Antibody variants against a DUF3247 family protein

The target is a DUF3247 family protein from Xanthomonadaceae: MSKYADAVHTDPETIAALQAWLPHLPEQAQVLVLLDDGTQVSGTVSVRPTLQTFRDHHEHEGINGVLRLDDLLDPAQQHYIWLDRIREVQPLAPAS

The starting antibody, numbered sequentially along each chain, is: VH: DVQLQESGPSLVKPSQTLSLTCSVTGDSIGSGIWSWIRKFPGNRLEYMGYVGIFGRTYYNPSLKSRISITRDTSKNQYYLDLNSVTTEDTATYYCANLALDYWGQGTLVTVSA VL: DIVLTQSPATLSVTPGNSVSLSCRASQSVNKKLHWYQQKSHESPRLLIKYSLMRESGIPSRFRGRGRGTRFRLSINSVETEDFGMYFCQQGNIVPPTFGGGTKLEIK

Folding the sequences together gives this model.
Amino acid sequence: MSKYADAVHTDPETIAALQAWLPHLPEQAQVLVLLDDGTQVSGTVSVRPTLQTFRDHHEHEGINGVLRLDDLLDPAQQHYIWLDRIREVQPLAPAS
Amino acid sequence: DVQLQESGPSLVKPSQTLSLTCSVTGDSIGSGIWSWIRKFPGNRLEYMGYVGIFGRTYYNPSLKSRISITRDTSKNQYYLDLNSVTTEDTATYYCANLALDYWGQGTLVTVSA
Amino acid sequence: DIVLTQSPATLSVTPGNSVSLSCRASQSVNKKLHWYQQKSHESPRLLIKYSLMRESGIPSRFRGRGRGTRFRLSINSVETEDFGMYFCQQGNIVPPTFGGGTKLEIK
């Protein structure tokens, strides 16, 4: 299937910034993700995200990635977050 | 367990810079988002800002350009500098993570001539 | 910023009776509304996260409910250790903001 994204990146500096998130998003980690619009999303990383090639809506190719979080309160609810929208990642305290 | 501890002067004169340190144990500050919050006399709480995992900061617009939050990952500490203080900055200052599930004990800072 | 309005400002109660504290948000915070207790000269203690989840070690007499813009904290059969300040806090949009607090005091 064709993979489309609202934004794609080709500059090495931006791609390196996307890459830098991956060690903070290991599979099964519980995290709070702060988005660039100020929104906070908390959940469990279902699978470690990867950088992949996408096309934007003008058919330009570039790099992005998708983070999938299972919602902290309702695990059947899933959040799909573009890596270039992430402003911060905070590990959450382990549930006792 | 993660523990946070504020340190710094308890008395600062008007127009000076208020400088506080938060020491973190039990986790590396390089992998989290670390905040400063203050509580005024009268129990109003104000979120001041954070420093994130790559050193990026957020500052509450109410503090404009008076605030600076920095960190030193080798010491596992992060810092608050609040410039040009007035008596209205008298408050108890807390360090905390962004999720606000870990708080320091708080330190009262009085701004008085 | 999202404004949180707590009411009442003060609640006087005889131990053994029950109370309900209110928090209203100026815009939806979904379920990202948290409740804290703060006693004199202590840091805030998280009681309820995400509107309804009790933190570890919090007695079952504390119950939260609500979503969107209207939230409540109930304390059934208030005990003497429950007196103090209670704050709501929203964690939906940075900056986190706090309500003005409700003081729970002995009648």
């Amino acid at each position: 299937m064709s993979k489309y994204a609202d934004a794609v990146h080709t500059d090495p500096e931006t791609i390196a910034a996307l890459q830098a998130w991956l060690p903070h998003l290991p599979e099964q980690a519980q995290v709070l993700v702060l988005l660039d619009d100020g929104t906070q999303v908390s959940g469990t990383v279902s699978v470690r995200p990867t950088l992949q090639t996408f096309r934007d809506h003008h058919e330009h190719e570039g790099i992005n990635g998708v983070l999938r979080l299972d919602d902290l309160l309702d695990p059947a609810q899933q959040h799909y977050i573009w890596l270039d929208r992430i402003r911060e990642v905070q590990p959450l305290a382990p549930a006792s | 367990d993660v523990q946070l501890q504020e340190s710094g002067p308890s008395l600062v004169k008007p127009s000076q810079t208020l400088s506080l340190t938060c020491s973190v144990t039990g986790d590396s500050i390089g992998s989290g988002i670390w905040s400063w919050i203050r509580k005024f006399p009268g129990n109003r709480l104000e979120y001041m800002g954070y420093v994130g995992i790559f050193g990026r900061t957020y500052y509450n617009p109410s503090l404009k350009s008076r605030i600076s939050i920095t960190r030193d990952t080798s010491k596992n500490q992060y810092y608050l500098d609040l410039n040009s203080v007035t008596t209205e900055d008298t408050a108890t200052y807390y360090c905390a993570n962004l999720a606000l599930d870990y708080w320091g004990q708080g330190t009262l800072v009085t701004v008085s001539a | 910023d999202i404004v949180l309005t707590q009411s009442p400002a003060t609640l006087s109660v005889t131990p053994g009776n029950s109370v309900s504290l209110s928090c209203r948000a100026s815009q939806s915070v979904n379920k990202k509304l948290h409740w804290y207790q703060q006693k004199s000269h202590e840091s805030p203690r998280l009681l309820i996260k995400y509107s309804l989840m009790r933190e570890s070690g919090i007695p079952s007499r504390f119950r939260g409910r609500g979503r969107g813009t209207r939230f409540r904290l109930s304390i059934n059969s208030v005990e003497t250790e429950d007196f103090g300040m209670y704050f709501c806090q929203q964690g939906n949009i940075v900056p986190p903001t706090f309500g003005g607090g409700t003081k729970l005091e002995i009648k």

Every structure here is predicted, and every binding outcome is computed from those structures rather than measured.

1. What verdict would you give VL p.Lys32Gln? Neutral; predicted binding is flat. Lysine in this CDR-L1 position hydrogen-bonds to the backbone of target Gln40, and glutamine does the same. That bond apparently needs no positive charge. The starting design remains the current lead.

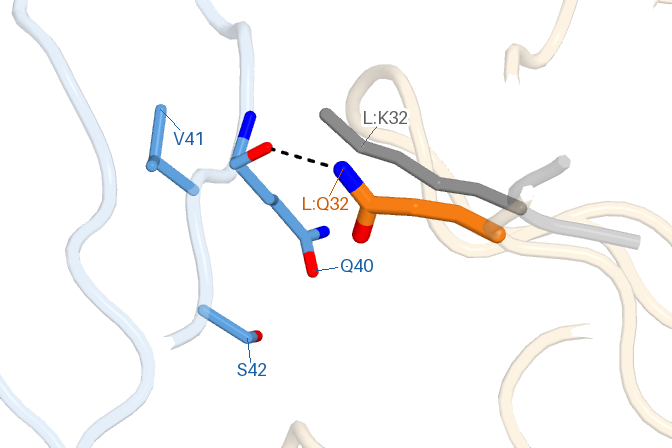
VL p.Lys32Gln beside target Gln40, Val41 and Ser42, with the old side chain gray, the new one orange and target residues blue. Here and below, any dashes link polar atoms that lie close in one sampled model; some don't hold up in repeat predictions, and the text doesn't count them.

2. How would you sum up VH p.Asp101Lys/VL p.Tyr50Glu? Decline, by prediction. VL Tyr50, in CDR-L2, hydrogen-bonds to target Ser42 and lies against Leu72 and Leu73; glutamate keeps only Leu73. VH Asp101 grazes target Ala93, while lysine finds no steady partner. VL Lys31 gains a salt bridge with target Asp71, but contacts with target Gln40, Gln90 and Ala93 disappear elsewhere. Losing the ring may be the larger cost.

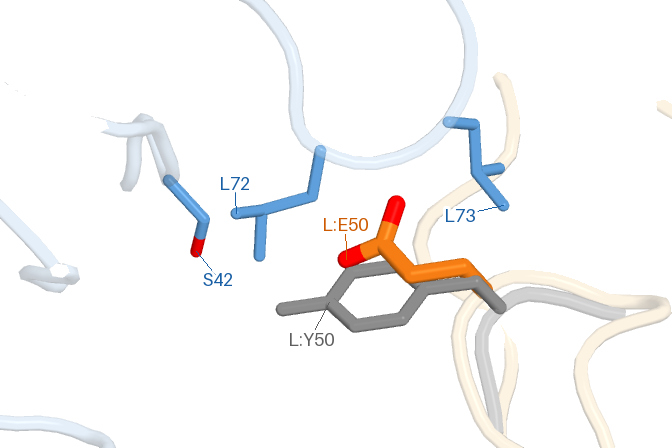
VL p.Tyr50Glu with target Ser42, Leu72 and Leu73.

3. What's the likely effect of VH p.Asn97Gly/VL p.Val94Ile? Likely no real change in binding. In CDR-H3, glycine gives up most of asparagine's contact with target Gln90, and neighbouring VH Leu98 loses its backbone bond there. In CDR-L3, isoleucine keeps the contact with target Leu34 and the backbone bond to Gly38, while shifting its packing from Gln40 to Gly38. Both may be harmless, or their effects may cancel. Neither is kept.

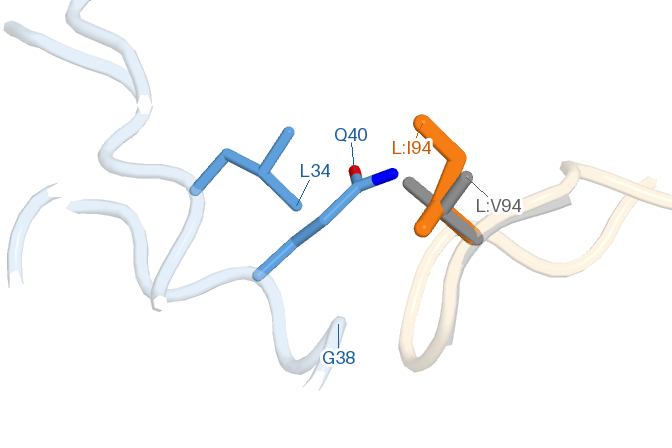
VL p.Val94Ile with target Leu34, Gly38 and Gln40.

4. How would you judge VH p.Ile33Leu/p.Phe54Leu? Very unfavourable; predicted binding drops sharply. Leu33, in CDR-H1, still covers target Glu88, Val89 and Gln90, and adds a backbone bond to Gln90. In CDR-H2, Phe54 spans target Ala20 and Trp21 on a helix, whereas leucine reaches only Trp21. VH Asn97 also leaves target Gln90. A broad ring may suit that helix better, though either replacement could be responsible.

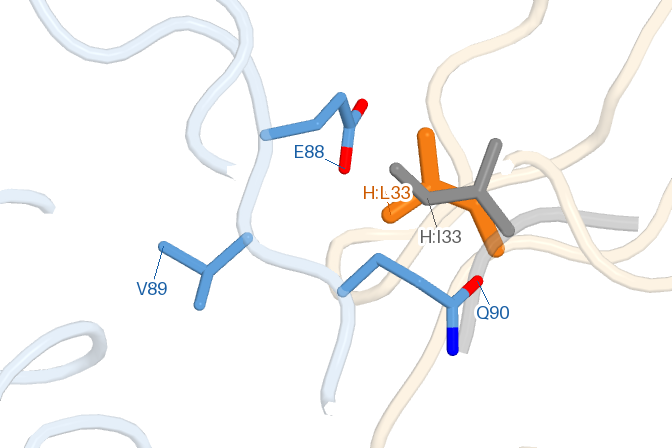
VH p.Ile33Leu with target Glu88, Val89 and Gln90.

5. Which word describes the consequence of VH p.Leu98Val? Decline, in modelled binding. Leu98 hydrogen-bonds through its backbone to target Gln90; valine merely rests against that residue. VH Asn97 and Tyr102 also lose their contacts with target Gln90 and Ala93. Valine branches close to the main chain, which may unsettle CDR-H3.

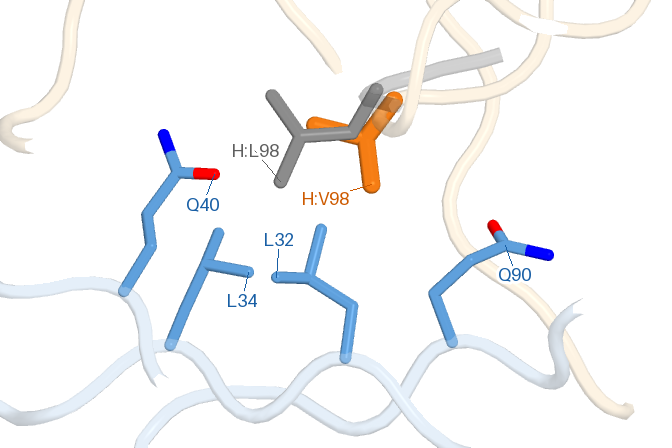
VH p.Leu98Val with target Leu32, Leu34, Gln40 and Gln90.

6. What would you expect from VH p.Tyr50Leu/VL p.Tyr50Arg? Likely a large loss in binding. The VH tyrosine, in CDR-H2, covers target Leu34 and Glu88, and the VL tyrosine engages target Ser42, Leu72 and Leu73. With both rings gone, the antibody cannot be placed reliably, so we have no new contacts to read and cannot divide the blame.

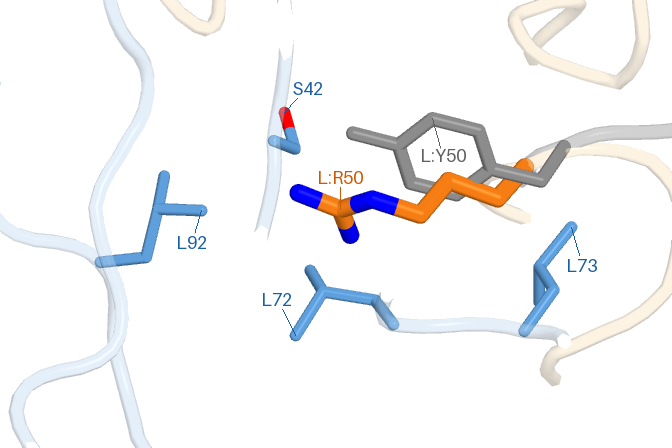
VL p.Tyr50Arg with target Ser42, Leu72, Leu73 and Leu92.

7. What is your verdict on VH p.Ile53Leu/VL p.Lys32Tyr? Favourable; predicted binding goes up. Leucine keeps isoleucine's contact with target His24 and its backbone bond to Glu88, and also reaches Trp21 and Val89. Tyrosine trades lysine's bond to the backbone of target Gln40 for one to the backbone of Ser42, and lies against that serine. VL Lys31 gains a salt bridge with target Asp71, and VL Ile93 meets target Thr39. Fuller packing at both sites plausibly helps, and this pair becomes the current lead.

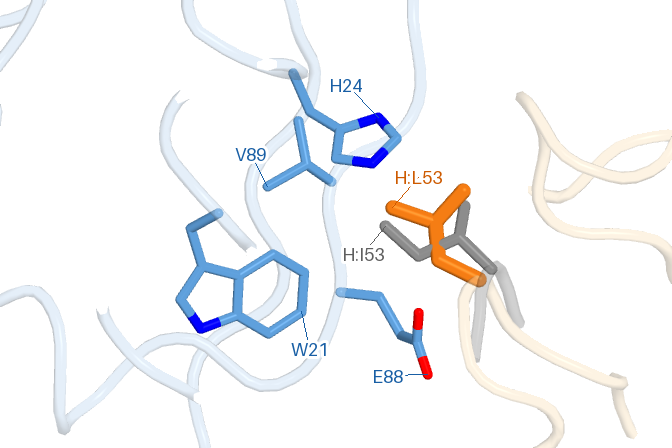
VH p.Ile53Leu with target Trp21, His24, Glu88 and Val89.

8. What verdict fits VL p.Tyr50Lys/p.Pro96Leu? Decline, and a steep one by prediction. Tyr50 in the current lead both bonds to and covers target Ser42, and touches Leu72, while Pro96 only brushes target Gln40. The variant's placement is too uncertain to interpret. A flexible lysine may substitute poorly for the ring, but removing proline could also reshape CDR-L3.

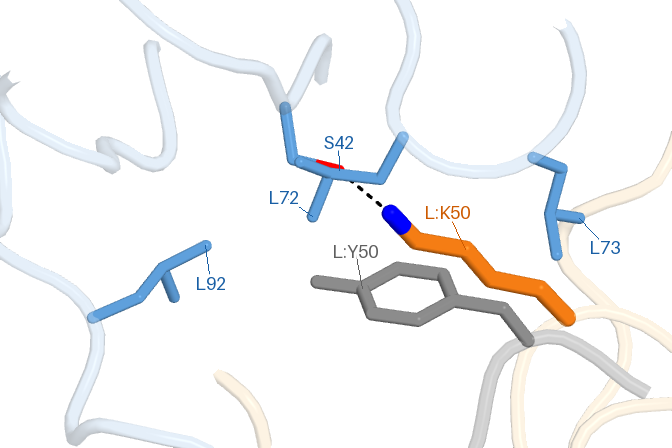
VL p.Tyr50Lys with target Ser42, Leu72, Leu73 and Leu92.

9. What is likely to follow from VH p.Arg56Leu/VL p.Tyr50Asp? Likely a large loss in binding. VH Arg56, in CDR-H2, lies against target Arg87, so leucine would remove a close pairing of like charges. Aspartate, however, removes the ring over target Ser42 and Leu72. No dependable arrangement emerges, leaving any benefit from relieving the repulsion unknown.

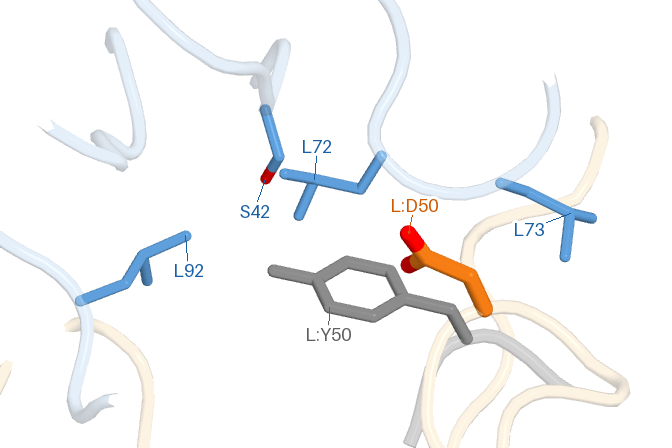
VL p.Tyr50Asp with target Ser42, Leu72, Leu73 and Leu92.

10. How would you rate VH p.Ile33Thr/VL p.Tyr50Gly? Unfavourable; computed binding goes down. Threonine keeps the backbone bond to target Gln90 but exchanges packing along Glu88 to Gln90 for a hydrogen bond to Glu88. Glycine abandons target Ser42 and Leu72 and just skims Leu73. VL Tyr32 swaps its bond to target Ser42 for one to Asp71, and VH Leu98 loses its bond to target Gln90. The new polar contacts seem not to repay what is lost.

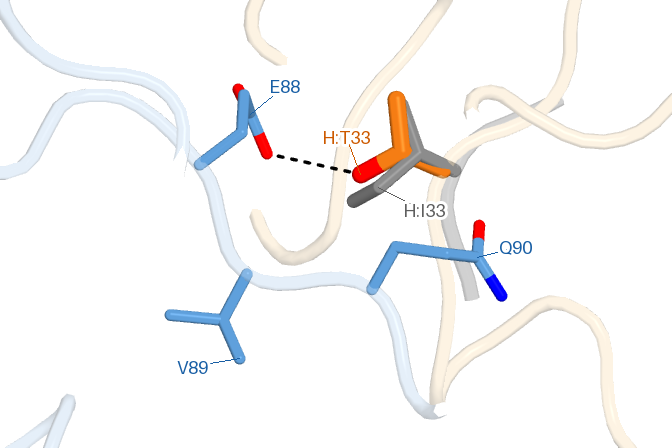
VH p.Ile33Thr with target Glu88, Val89 and Gln90.

11. What comes of VH p.Ile33Val? Improvement, in predicted binding. Valine retains the contacts with target Glu88 and Gln90 and the backbone bond to Gln90, and lets go of Val89. No added contact explains the gain; perhaps a smaller nonpolar side chain sits more comfortably against this strand. Val33 joins the current lead.

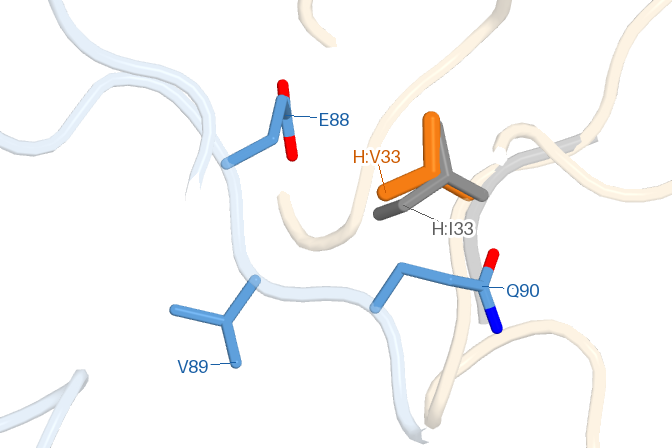
VH p.Ile33Val with target Glu88, Val89 and Gln90.

12. What's the probable effect of VH p.Val33Arg/VL p.Val94Ala? Probably a large loss in binding, with no trustworthy placement of the antibody. Arginine might pair with target Glu88, but it is far bulkier than the valine lying there. Alanine offers less surface than VL Val94 to target Leu34 and Gln40. Crowding, lost packing or both could be at work.

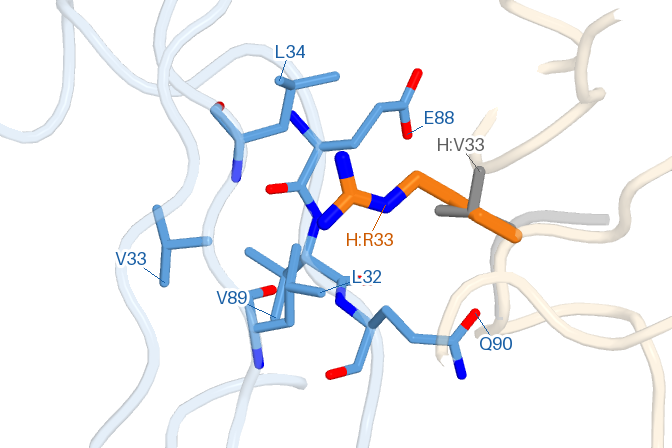
VH p.Val33Arg laid onto the earlier design's pose, with target Leu32, Val33, Leu34, Glu88, Val89 and Gln90.

13. What verdict does VH p.Tyr102Ser/VL p.Ser56Gly earn? Neutral; predicted binding holds level. VH Tyr102 in CDR-H3 touches target Ala93, and VL Ser56 in CDR-L2 touches target Ser96. Neither smaller residue keeps a steady contact, suggesting that the target's tail contributes little. The current lead stands.

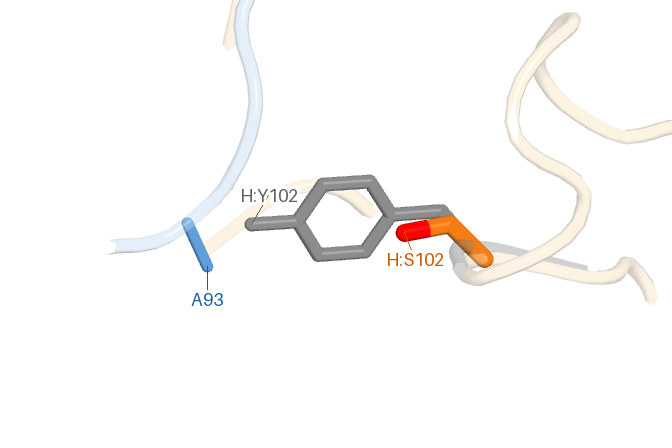
VH p.Tyr102Ser with target Ala93.

14. What verdict suits VH p.Val33Leu/p.Tyr50Phe? Decline, predicted to be severe. Leucine keeps valine's contacts with target Glu88 and Gln90, phenylalanine keeps tyrosine's with target Leu34 and Glu88, and VH Arg56 even gains a salt bridge with target Glu88. The contacts do not explain this result. Leu33 also appears in variant 4, which casts suspicion on its shape, but the missing hydroxyl may matter too.

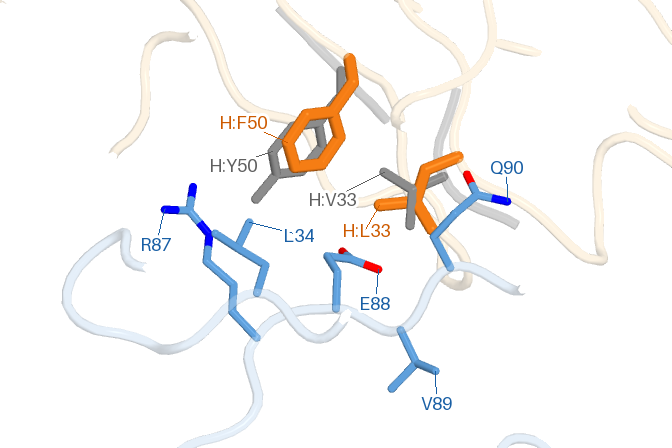
VH p.Val33Leu/p.Tyr50Phe with target Leu34, Arg87, Glu88, Val89 and Gln90.

15. What is VH p.Leu53Phe/VL p.Pro96His likely to do? Likely little to binding. Phenylalanine keeps target Trp21, His24 and the backbone bond to Glu88, but loses Val89. Histidine, like proline, scarcely reaches target Gln40, while VL Ile93 and Val94 settle against target Gly38. Both sites seem to tolerate an aromatic ring, but neither replacement is carried forward.

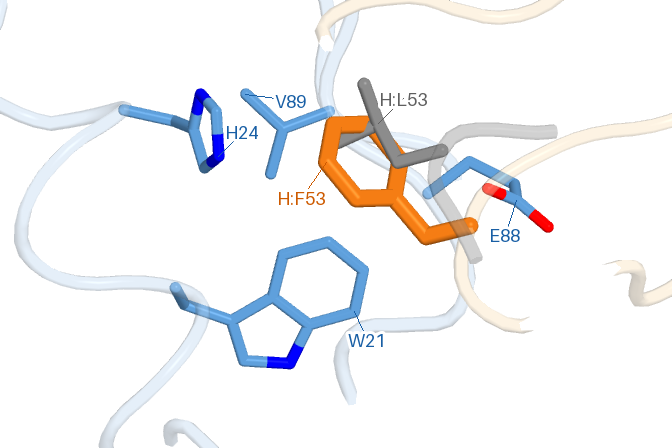
VH p.Leu53Phe with target Trp21, His24, Glu88 and Val89.

16. What would your verdict be on VH p.Gly52Ser/p.Phe54Met? Strongly unfavourable; modelled binding falls a long way. Methionine still touches target Ala20 and Trp21. Where glycine hardly meets target Glu88, serine presses against it and forms a hydrogen bond, and VH Tyr50 bonds to it too. Yet VH Leu53 loses its backbone bond to target Glu88 and its contact with Val89. Serine may displace the loop, or methionine may be a poor substitute for the ring.

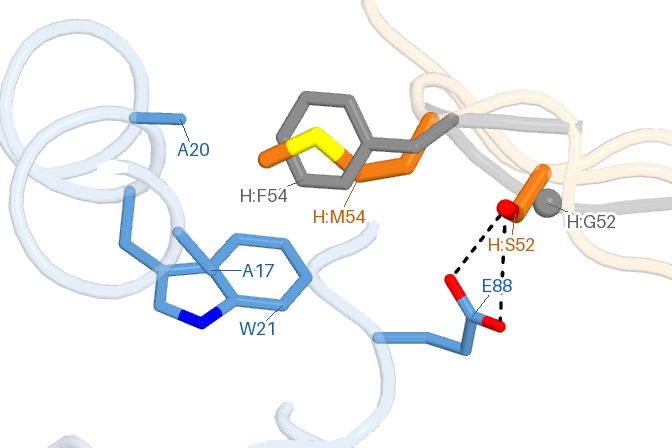
VH p.Gly52Ser/p.Phe54Met with target Ala17, Ala20, Trp21 and Glu88.

17. Can you put the consequence of VL p.Asn92Tyr/p.Val94Ile? Improvement, as computed. Tyrosine preserves asparagine's backbone-to-backbone bond with target Gln40. Isoleucine preserves the one with target Gly38 and the contact with Leu34, again moving its packing from Gln40 to Gly38. These modest changes do not account for the gain, and the different background of variant 3 prevents us from crediting tyrosine alone. Both enter the current lead.

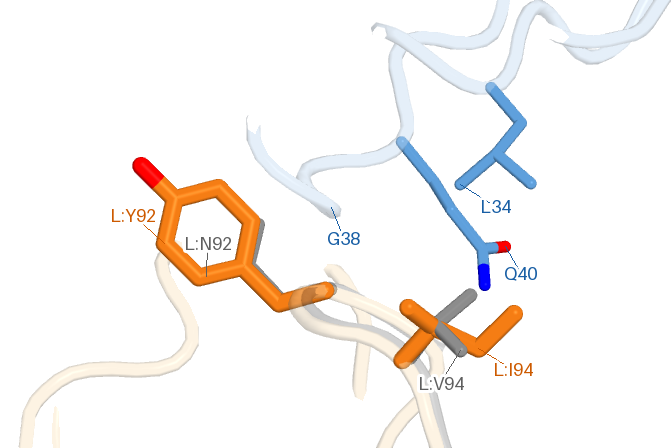
VL p.Asn92Tyr/p.Val94Ile with target Leu34, Gly38 and Gln40.

18. What effect would you anticipate from VL p.Ile94Leu? Likely no real change in binding. Leucine, like isoleucine, touches target Leu34 and Gly38 and keeps the backbone bond. VL Tyr32 and Gly91 pick up contacts with target Gln40, while VH Asn97 loses target Gln90. Either branching pattern seems to serve, and Ile94 stays.

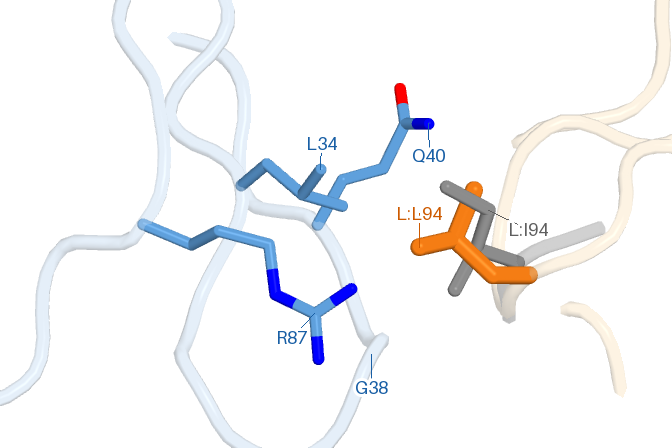
VL p.Ile94Leu with target Leu34, Gly38, Gln40 and Arg87.

The best design is variant 17, carrying VH p.Ile33Val/p.Ile53Leu and VL p.Lys32Tyr/p.Asn92Tyr/p.Val94Ile. Its interface is confidently modelled, and it is predicted to bind far better than the start.

Its sequence is: VH: DVQLQESGPSLVKPSQTLSLTCSVTGDSIGSGVWSWIRKFPGNRLEYMGYVGLFGRTYYNPSLKSRISITRDTSKNQYYLDLNSVTTEDTATYYCANLALDYWGQGTLVTVSA VL: DIVLTQSPATLSVTPGNSVSLSCRASQSVNKYLHWYQQKSHESPRLLIKYSLMRESGIPSRFRGRGRGTRFRLSINSVETEDFGMYFCQQGYIIPPTFGGGTKLEIK

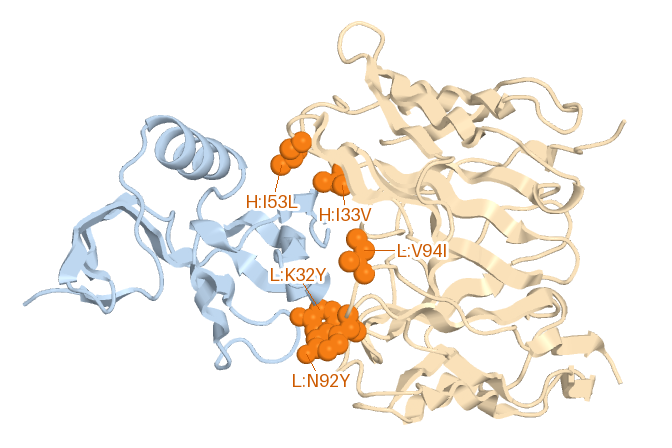
The final complex, with the target pale blue, the antibody pale orange and side chains that differ from the start as orange spheres.

So what does this target want? The predictions favour backbone hydrogen bonds along its strands, surrounded by well-fitted nonpolar and aromatic side chains. Target Glu88 and Gln90 take bonds from the backbones of VH Val33, Leu53 and Leu98. Single replacements support valine over isoleucine at VH 33 and leucine over valine at VH 98. Leucine or phenylalanine at VH 53 and phenylalanine at VH 54 cover the helix around target Trp21, while VH Tyr50 covers target Leu34.

Target Gly38 and Gln40 pair with the backbone at VL 94 and 92, where the predictions favour isoleucine or leucine at the first and tyrosine at the second. They also favour tyrosines at VL 32 and 50 around target Ser42, with VL Lys31 beside target Asp71.

They discourage charged residues or glycine at VL 50, leucine, threonine or arginine at VH 33, and replacing VH Tyr50, Gly52 or Phe54, although all these warnings come from paired replacements. Contacts with the target's tail appear dispensable, and an extra hydrogen bond or salt bridge is no guarantee of better predicted binding.